The target is a MarR family transcriptional regulator from Hymenobacteraceae.

Target sequence: MNIPYLDISGILAVQHRVLKDLKKKTGLRQRDWEVLCACQRLSLAKYPFTTAKVDTYLSGAYFLHCLYDSINLLLEKGYIRVVVEGKPFRPESYEMTYEGSSLVKRCSDEMRRLWERQEENLSGKMVDRFW

Starting minibinder sequence: MPSIRELLDEMYNEALEVLRRVEKTGNEDVRRDLESLVRMIARARDEVESGEITEEELDKIDDDDFEFFIFFEDRAVADAERVLERH

All structures and effects described here are computed predictions of the binding interface, not measurements.

## Mutant 1

V30A/R32T/D63E/F71Y is predicted to strengthen binding and becomes the baseline. In the binder's fourth helix, Phe71 lies against target Ala52, Asp55 and Leu64. Tyrosine gives up Leu64 but hydrogen bonds to Asp55, plausibly because its hydroxyl suits a carboxylate. In the second helix, Thr32 keeps the contact with target His65, and Ala30 still grazes target Phe63. Position 63 of the binder stays clear of the interface. The new bond may explain the gain, although this mutant does not isolate it.

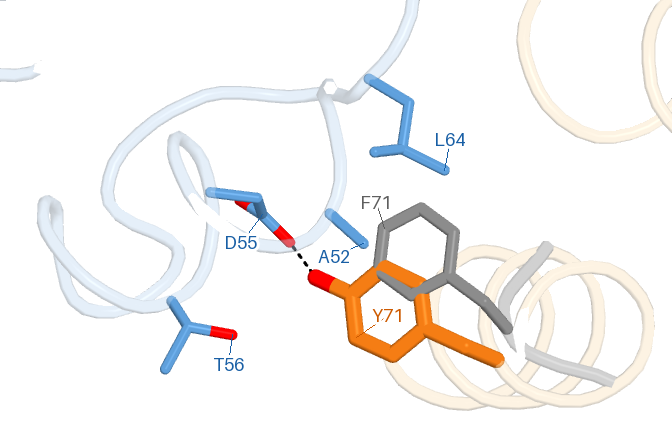
F71Y beside target Ala52, Asp55, Thr56 and Leu64, with the old side chain in gray, the new one in orange and target residues in blue. Dashes in these pictures mark polar contacts in a single prediction; the text goes by what most predictions agree on, which may be fewer bonds.

## Mutant 2

With E47A/F68N/I70Q, predicted affinity increases, and these mutations are carried forward. Ala47 retains the contact with target Pro88 while removing a charge beside that nonpolar ring. Asn68 abandons the phenylalanine's contacts with target Ala52 and Pro91, and position 70 has no lasting contact before or after. Binder Phe69 regains a contact with target Phe89 that was lost in the first mutant. No single cause stands out, but a ring at position 68 appears dispensable.

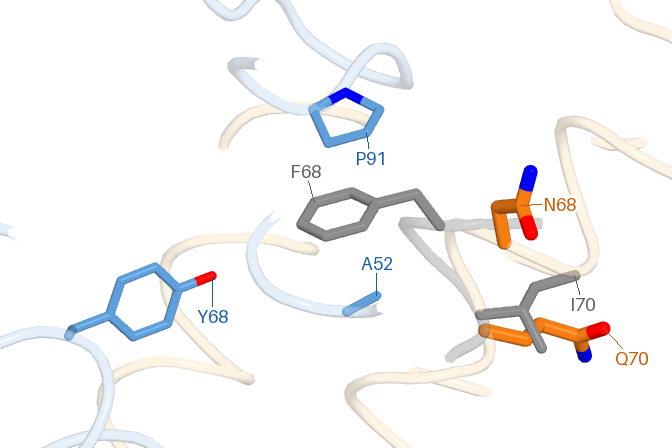
F68N and I70Q, shown with target Ala52, Tyr68 and Pro91.

## Mutant 3

F72P brings a large predicted loss, so the baseline is retained. Binder Phe72 rests against target Ala52, Leu64 and Tyr68, whereas the mutant cannot be placed reliably on the target. Proline removes the aromatic surface and lacks the backbone NH that a helix uses, so it probably damages both the packing and the fourth helix.

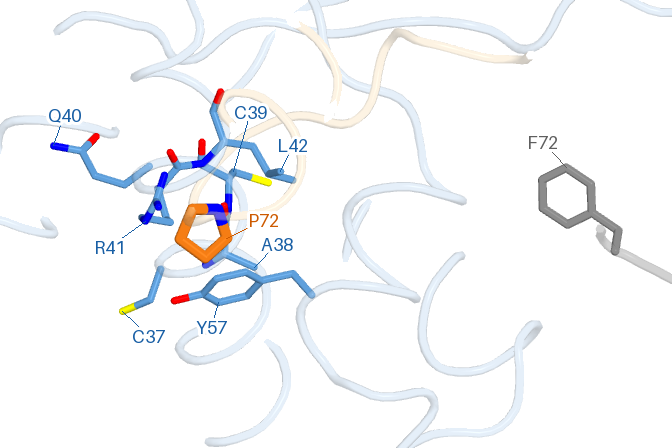
The F72P mutant laid onto the baseline's pose, with target Cys37 to Leu42 and Tyr57.

## Mutant 4

D33M/I61M/F69A/Y71H is strongly disfavored by the calculation and is discarded. In the baseline, Asp33 of the second helix touches target Phe63 and Leu64 and hydrogen bonds to the backbone of Leu64 and His65, a role methionine cannot fill. Binder Ile61 and Phe69 contact target Phe89, and Tyr71 now bonds to target Thr56 as well as Asp55. The mutant has no dependable binding geometry, and with several sites altered the cause is ambiguous.

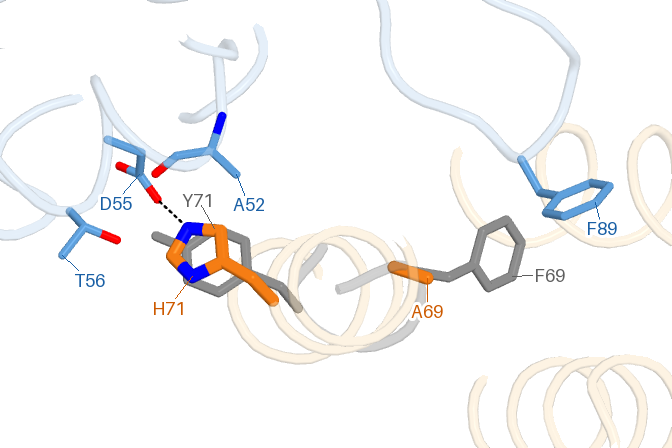
Y71H and F69A with target Ala52, Asp55, Thr56 and Phe89.

## Mutant 5

S36N gives a predicted gain and joins the baseline. Ser36, in the binder's second helix, makes no consistent contact, while the longer asparagine just reaches target His65. The gain belongs to this mutation alone. A polar amide may suit the histidine, though so light a touch is an incomplete explanation.

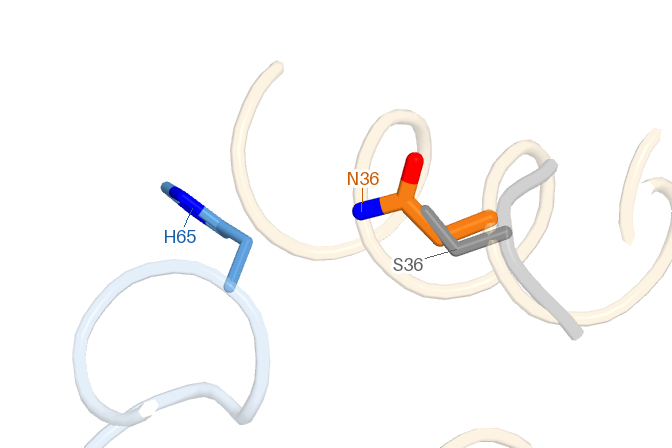
S36N beside target His65.

## Mutant 6

Predicted affinity decreases sharply for A30E/D33N/D79E, which is rejected. All three binder positions border target Phe63, and the mutant's placement becomes uncertain. Asparagine preserves the size of Asp33 but replaces an acceptor oxygen with a donor group, which could disrupt its backbone bonds. Alternatively, the new charge at position 30 or the longer acid at 79 may fit poorly beside the ring.

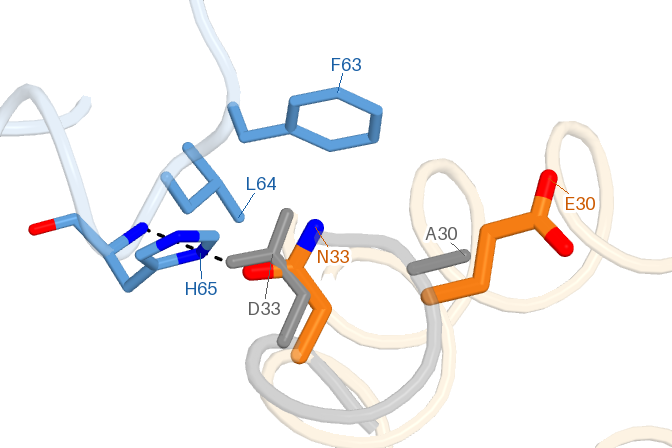
D33N and A30E with target Phe63, Leu64 and His65.

## Mutant 7

R75P is predicted to weaken binding greatly and is not kept. From the fourth helix, Arg75 forms a salt bridge with target Asp55, hydrogen bonds to the Tyr62 backbone and lies along Gly60 and Leu64. Proline offers neither the charge nor the reach and may distort the helix, which could explain why no credible complex emerges.

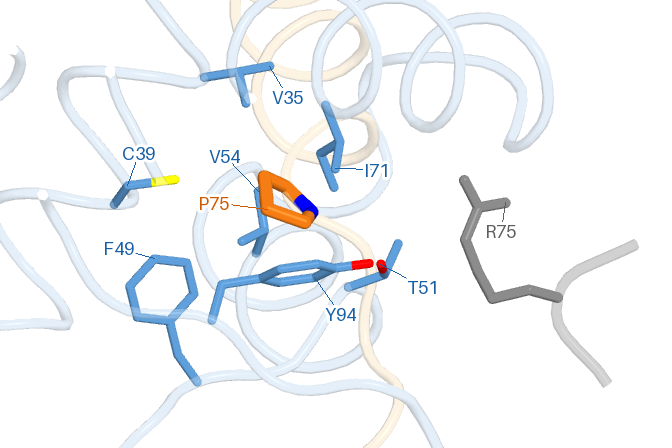
The R75P mutant laid onto the baseline's pose, with target Val35, Cys39, Phe49, Thr51, Val54, Ile71 and Tyr94.

## Mutant 8

For D33L/D65L/Y71F, the predicted loss is large and the baseline stands. Leu33 has no side-chain acceptor for the target backbone, and Phe71 lacks the hydroxyl that bonds to target Asp55 and Thr56. Binder Asp65 had only skimmed target Phe89. The mutant's position is unresolved, so attributing the loss to missing hydrogen bonds remains an inference.

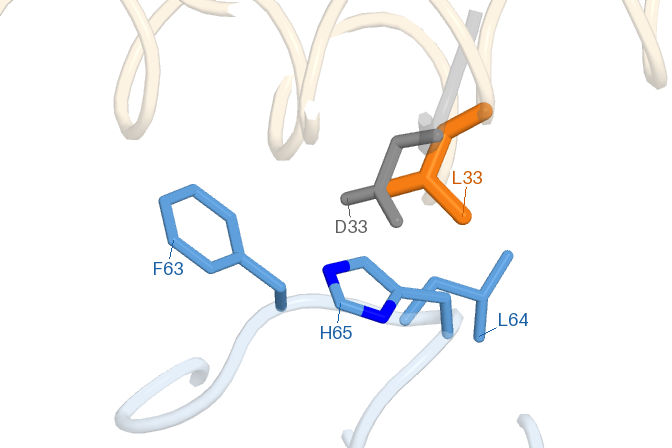
D33L with target Phe63, Leu64 and His65.

## Mutant 9

The calculation heavily disfavors D33T/L58K/D65N/R75M, and it is set aside. Thr33 removes the carboxylate that binds the target backbone, and Met75 cannot form the salt bridge to target Asp55. Binder Leu58 and Asp65 had only marginal contact with target Phe89. No reliable arrangement is found, plausibly because polar anchors on both helices are disturbed.

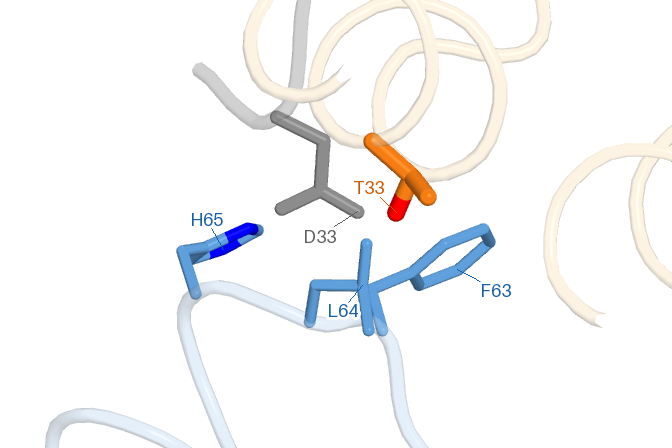
D33T shown against target Phe63, Leu64 and His65.

## Mutant 10

N36W/D65L/F72Y is predicted to weaken binding and is dropped. Trp36 trades a light touch on target His65 for packing against Tyr68, and Leu65 brushes target Phe89, Arg90 and Pro91. Binder Phe72 by now contacts target Thr51, Ala52 and Leu64; tyrosine adds a hydrogen bond to the Ala52 backbone but loses Leu64. The new interactions may not compensate for those surrendered.

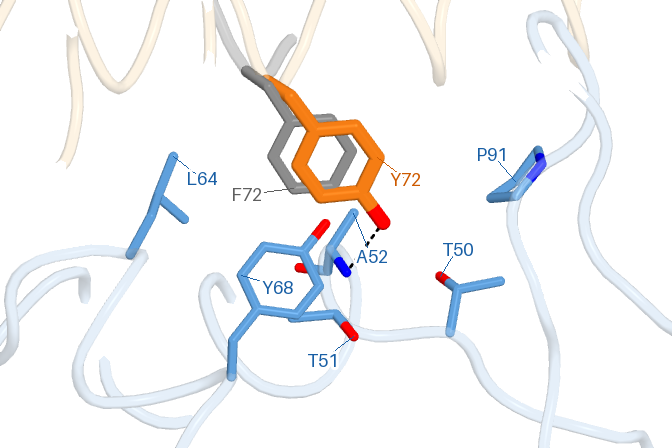
F72Y among target Thr50, Thr51, Ala52, Leu64, Tyr68 and Pro91.

## Mutant 11

D65E/F69Y/Y71F/D79L lowers predicted affinity, leaving the baseline unchanged. Phe71 keeps target Ala52 but loses the hydrogen bonds to Asp55 and Thr56, and Tyr69 holds target Phe89 more loosely than phenylalanine did. Glu65 reaches target Arg90, while Leu79 preserves the Phe63 contact. The result is consistent with a useful hydroxyl at position 71, without proving it.

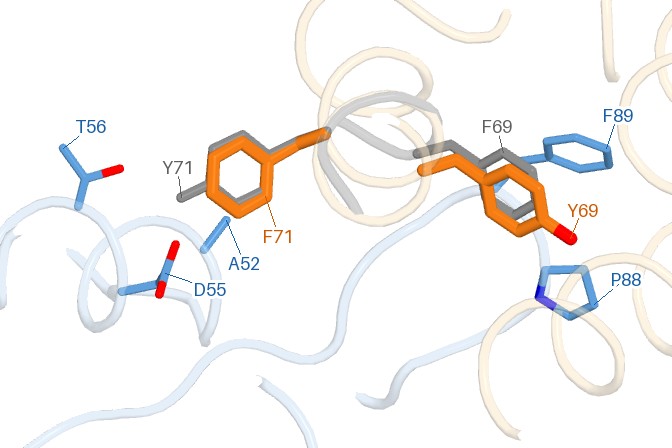
Y71F and F69Y with target Ala52, Asp55, Thr56, Pro88 and Phe89.

## Mutant 12

D33E produces a large predicted loss and is rejected. Glutamate keeps the charge, the packing with target Phe63 and Leu64, and the bond to the Leu64 backbone, but the bond to the His65 backbone disappears. The extra methylene probably misaligns the carboxylate, so charge alone is insufficient here.

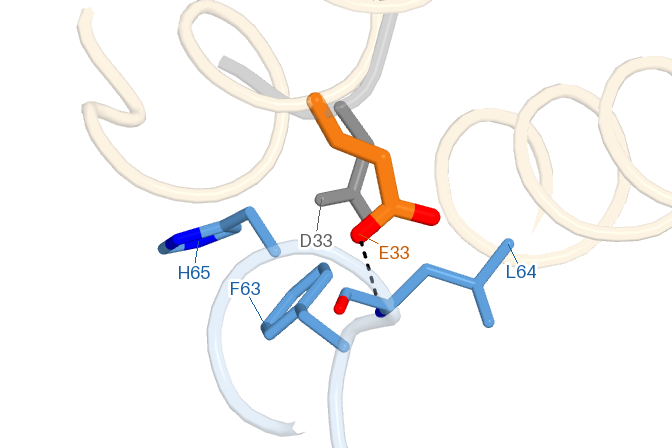
D33E beside target Phe63, Leu64 and His65.

## Mutant 13

A30L is disfavored by the calculation, and alanine stays. Leucine turns a glancing contact with target Phe63 into closer packing, but binder Asp79 loses its contact with the same ring. The larger side chain may crowd a site shared by the second and fourth helices.

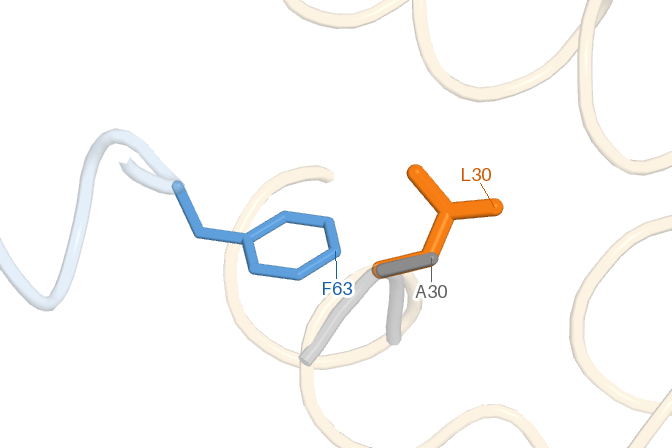
A30L next to target Phe63.

## Mutant 14

With T32Q/R43I/A76M, predicted affinity falls steeply, and none of the mutations is kept. Gln32 still meets target His65, Ile43 has less contact with target Pro88 than arginine had, and Met76 presses on target Leu64, which alanine only grazed. Crowding near Leu64 is possible, but these modest changes do not account for so large a loss.

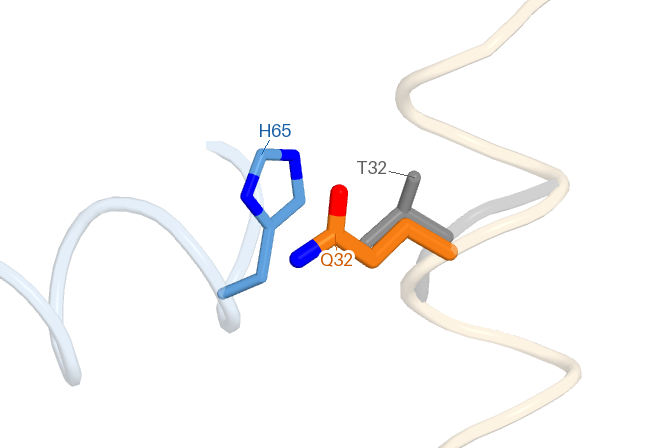
T32Q beside target His65.

## Mutant 15

D33T on its own is predicted to weaken binding severely and is discarded. Threonine only skims target Phe63, Leu64 and His65, and the backbone hydrogen bonds vanish. Binder Val83 gains a contact with Phe63, which does not offset the loss. The short, branched side chain apparently cannot reproduce the carboxylate's geometry.

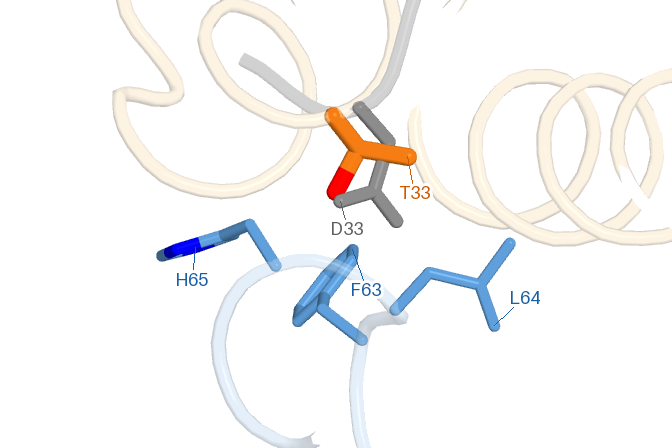
The single mutation D33T with target Phe63, Leu64 and His65.

## Mutant 16

I61E/F66A/F72L results in a predicted loss, so the baseline remains. Glu61, in a binder loop, only brushes target Phe89 and Arg90, and Ala66 no longer reaches Phe89, although binder Leu58 packs more closely against it. Leu72 keeps target Leu64 but loses Thr51 and Ala52. Reduced nonpolar packing at both sites is the likely cause.

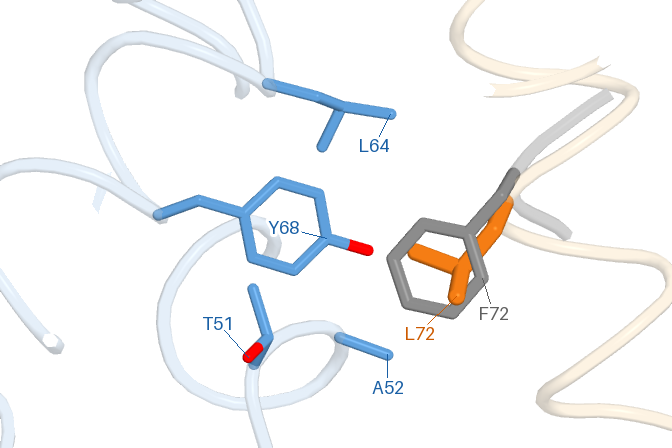
F72L with target Thr51, Ala52, Leu64 and Tyr68.

## Mutant 17

N27Y/A30V/R75L/D79F is strongly disfavored by the calculation and is not adopted. Leu75 still touches target Asp55 but forfeits the salt bridge and the Tyr62 backbone bond, and binder Tyr71 also loses its packing against Asp55. Val30 packs against target Phe63, whereas Tyr27 loses touch with it and Phe79 only grazes target Gly60 and Tyr62. Removing arginine is a plausible main cause, though it is not isolated.

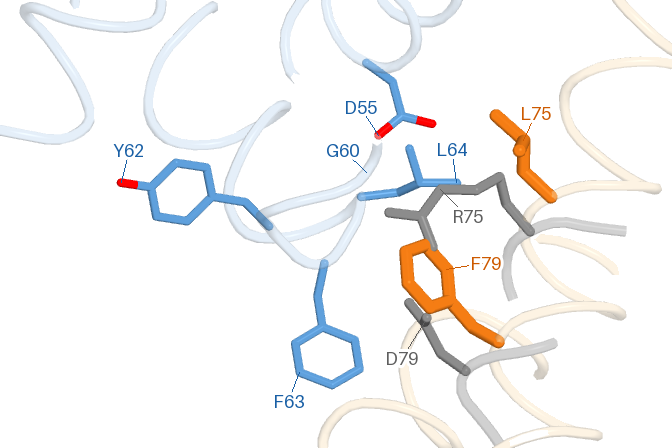
R75L and D79F with target Asp55, Gly60, Tyr62, Phe63 and Leu64.

## What the predictions favor

The best design is mutant 5, which carries V30A/R32T/S36N/E47A/D63E/F68N/I70Q/F71Y. It has a confidently modelled interface and is predicted to bind far more strongly than the starting design.

Final sequence: MPSIRELLDEMYNEALEVLRRVEKTGNEDARTDLENLVRMIARARDAVESGEITEEELDKIDEDDFENFQYFEDRAVADAERVLERH

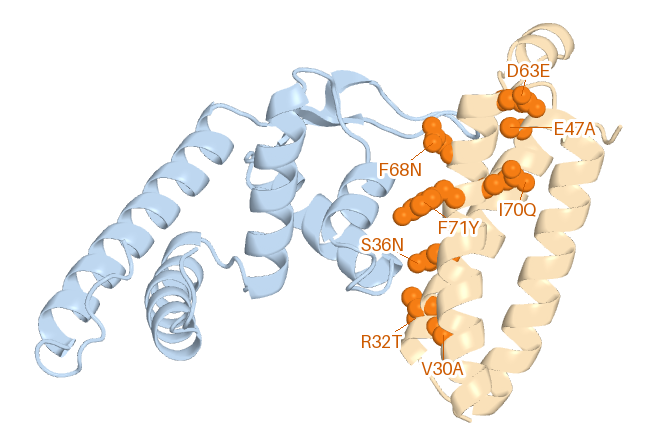
The final complex, with the target in pale blue, the binder in pale orange and side chains that differ from the start as orange spheres.

Along target Phe63 to His65, the predictions favor aspartate at binder position 33, where it bonds to the backbone. Every replacement tried accompanies a large predicted loss, and glutamate and threonine each cause one alone. Nearby, binder Asp29 bonds to target His65, Thr32 packs against it and Asp79 contacts Phe63. Asparagine is preferred to serine at position 36, and alanine to leucine at 30.

Around target Asp55, the calculation favors binder Arg75 for its charge and reach and Tyr71 for its hydroxyl, with Phe72 covering target Thr51, Ala52 and Leu64. Target Phe89 appears to need a nonpolar cradle, supplied by binder Ile4, Leu8, Ala44, Val48, Ile53, Ile61, Phe66 and Phe69, while Arg43 and Ala47 meet the neighboring Pro88. These preferences rest largely on modelled contacts and combined mutations, so they are less certain.

The predictions argue against changing Asp33, placing proline at positions 72 or 75, removing the polar groups that face target Asp55, and thinning the packing around Phe89. Added bulk or a new hydrogen bond is not reliably favored when it displaces an existing contact.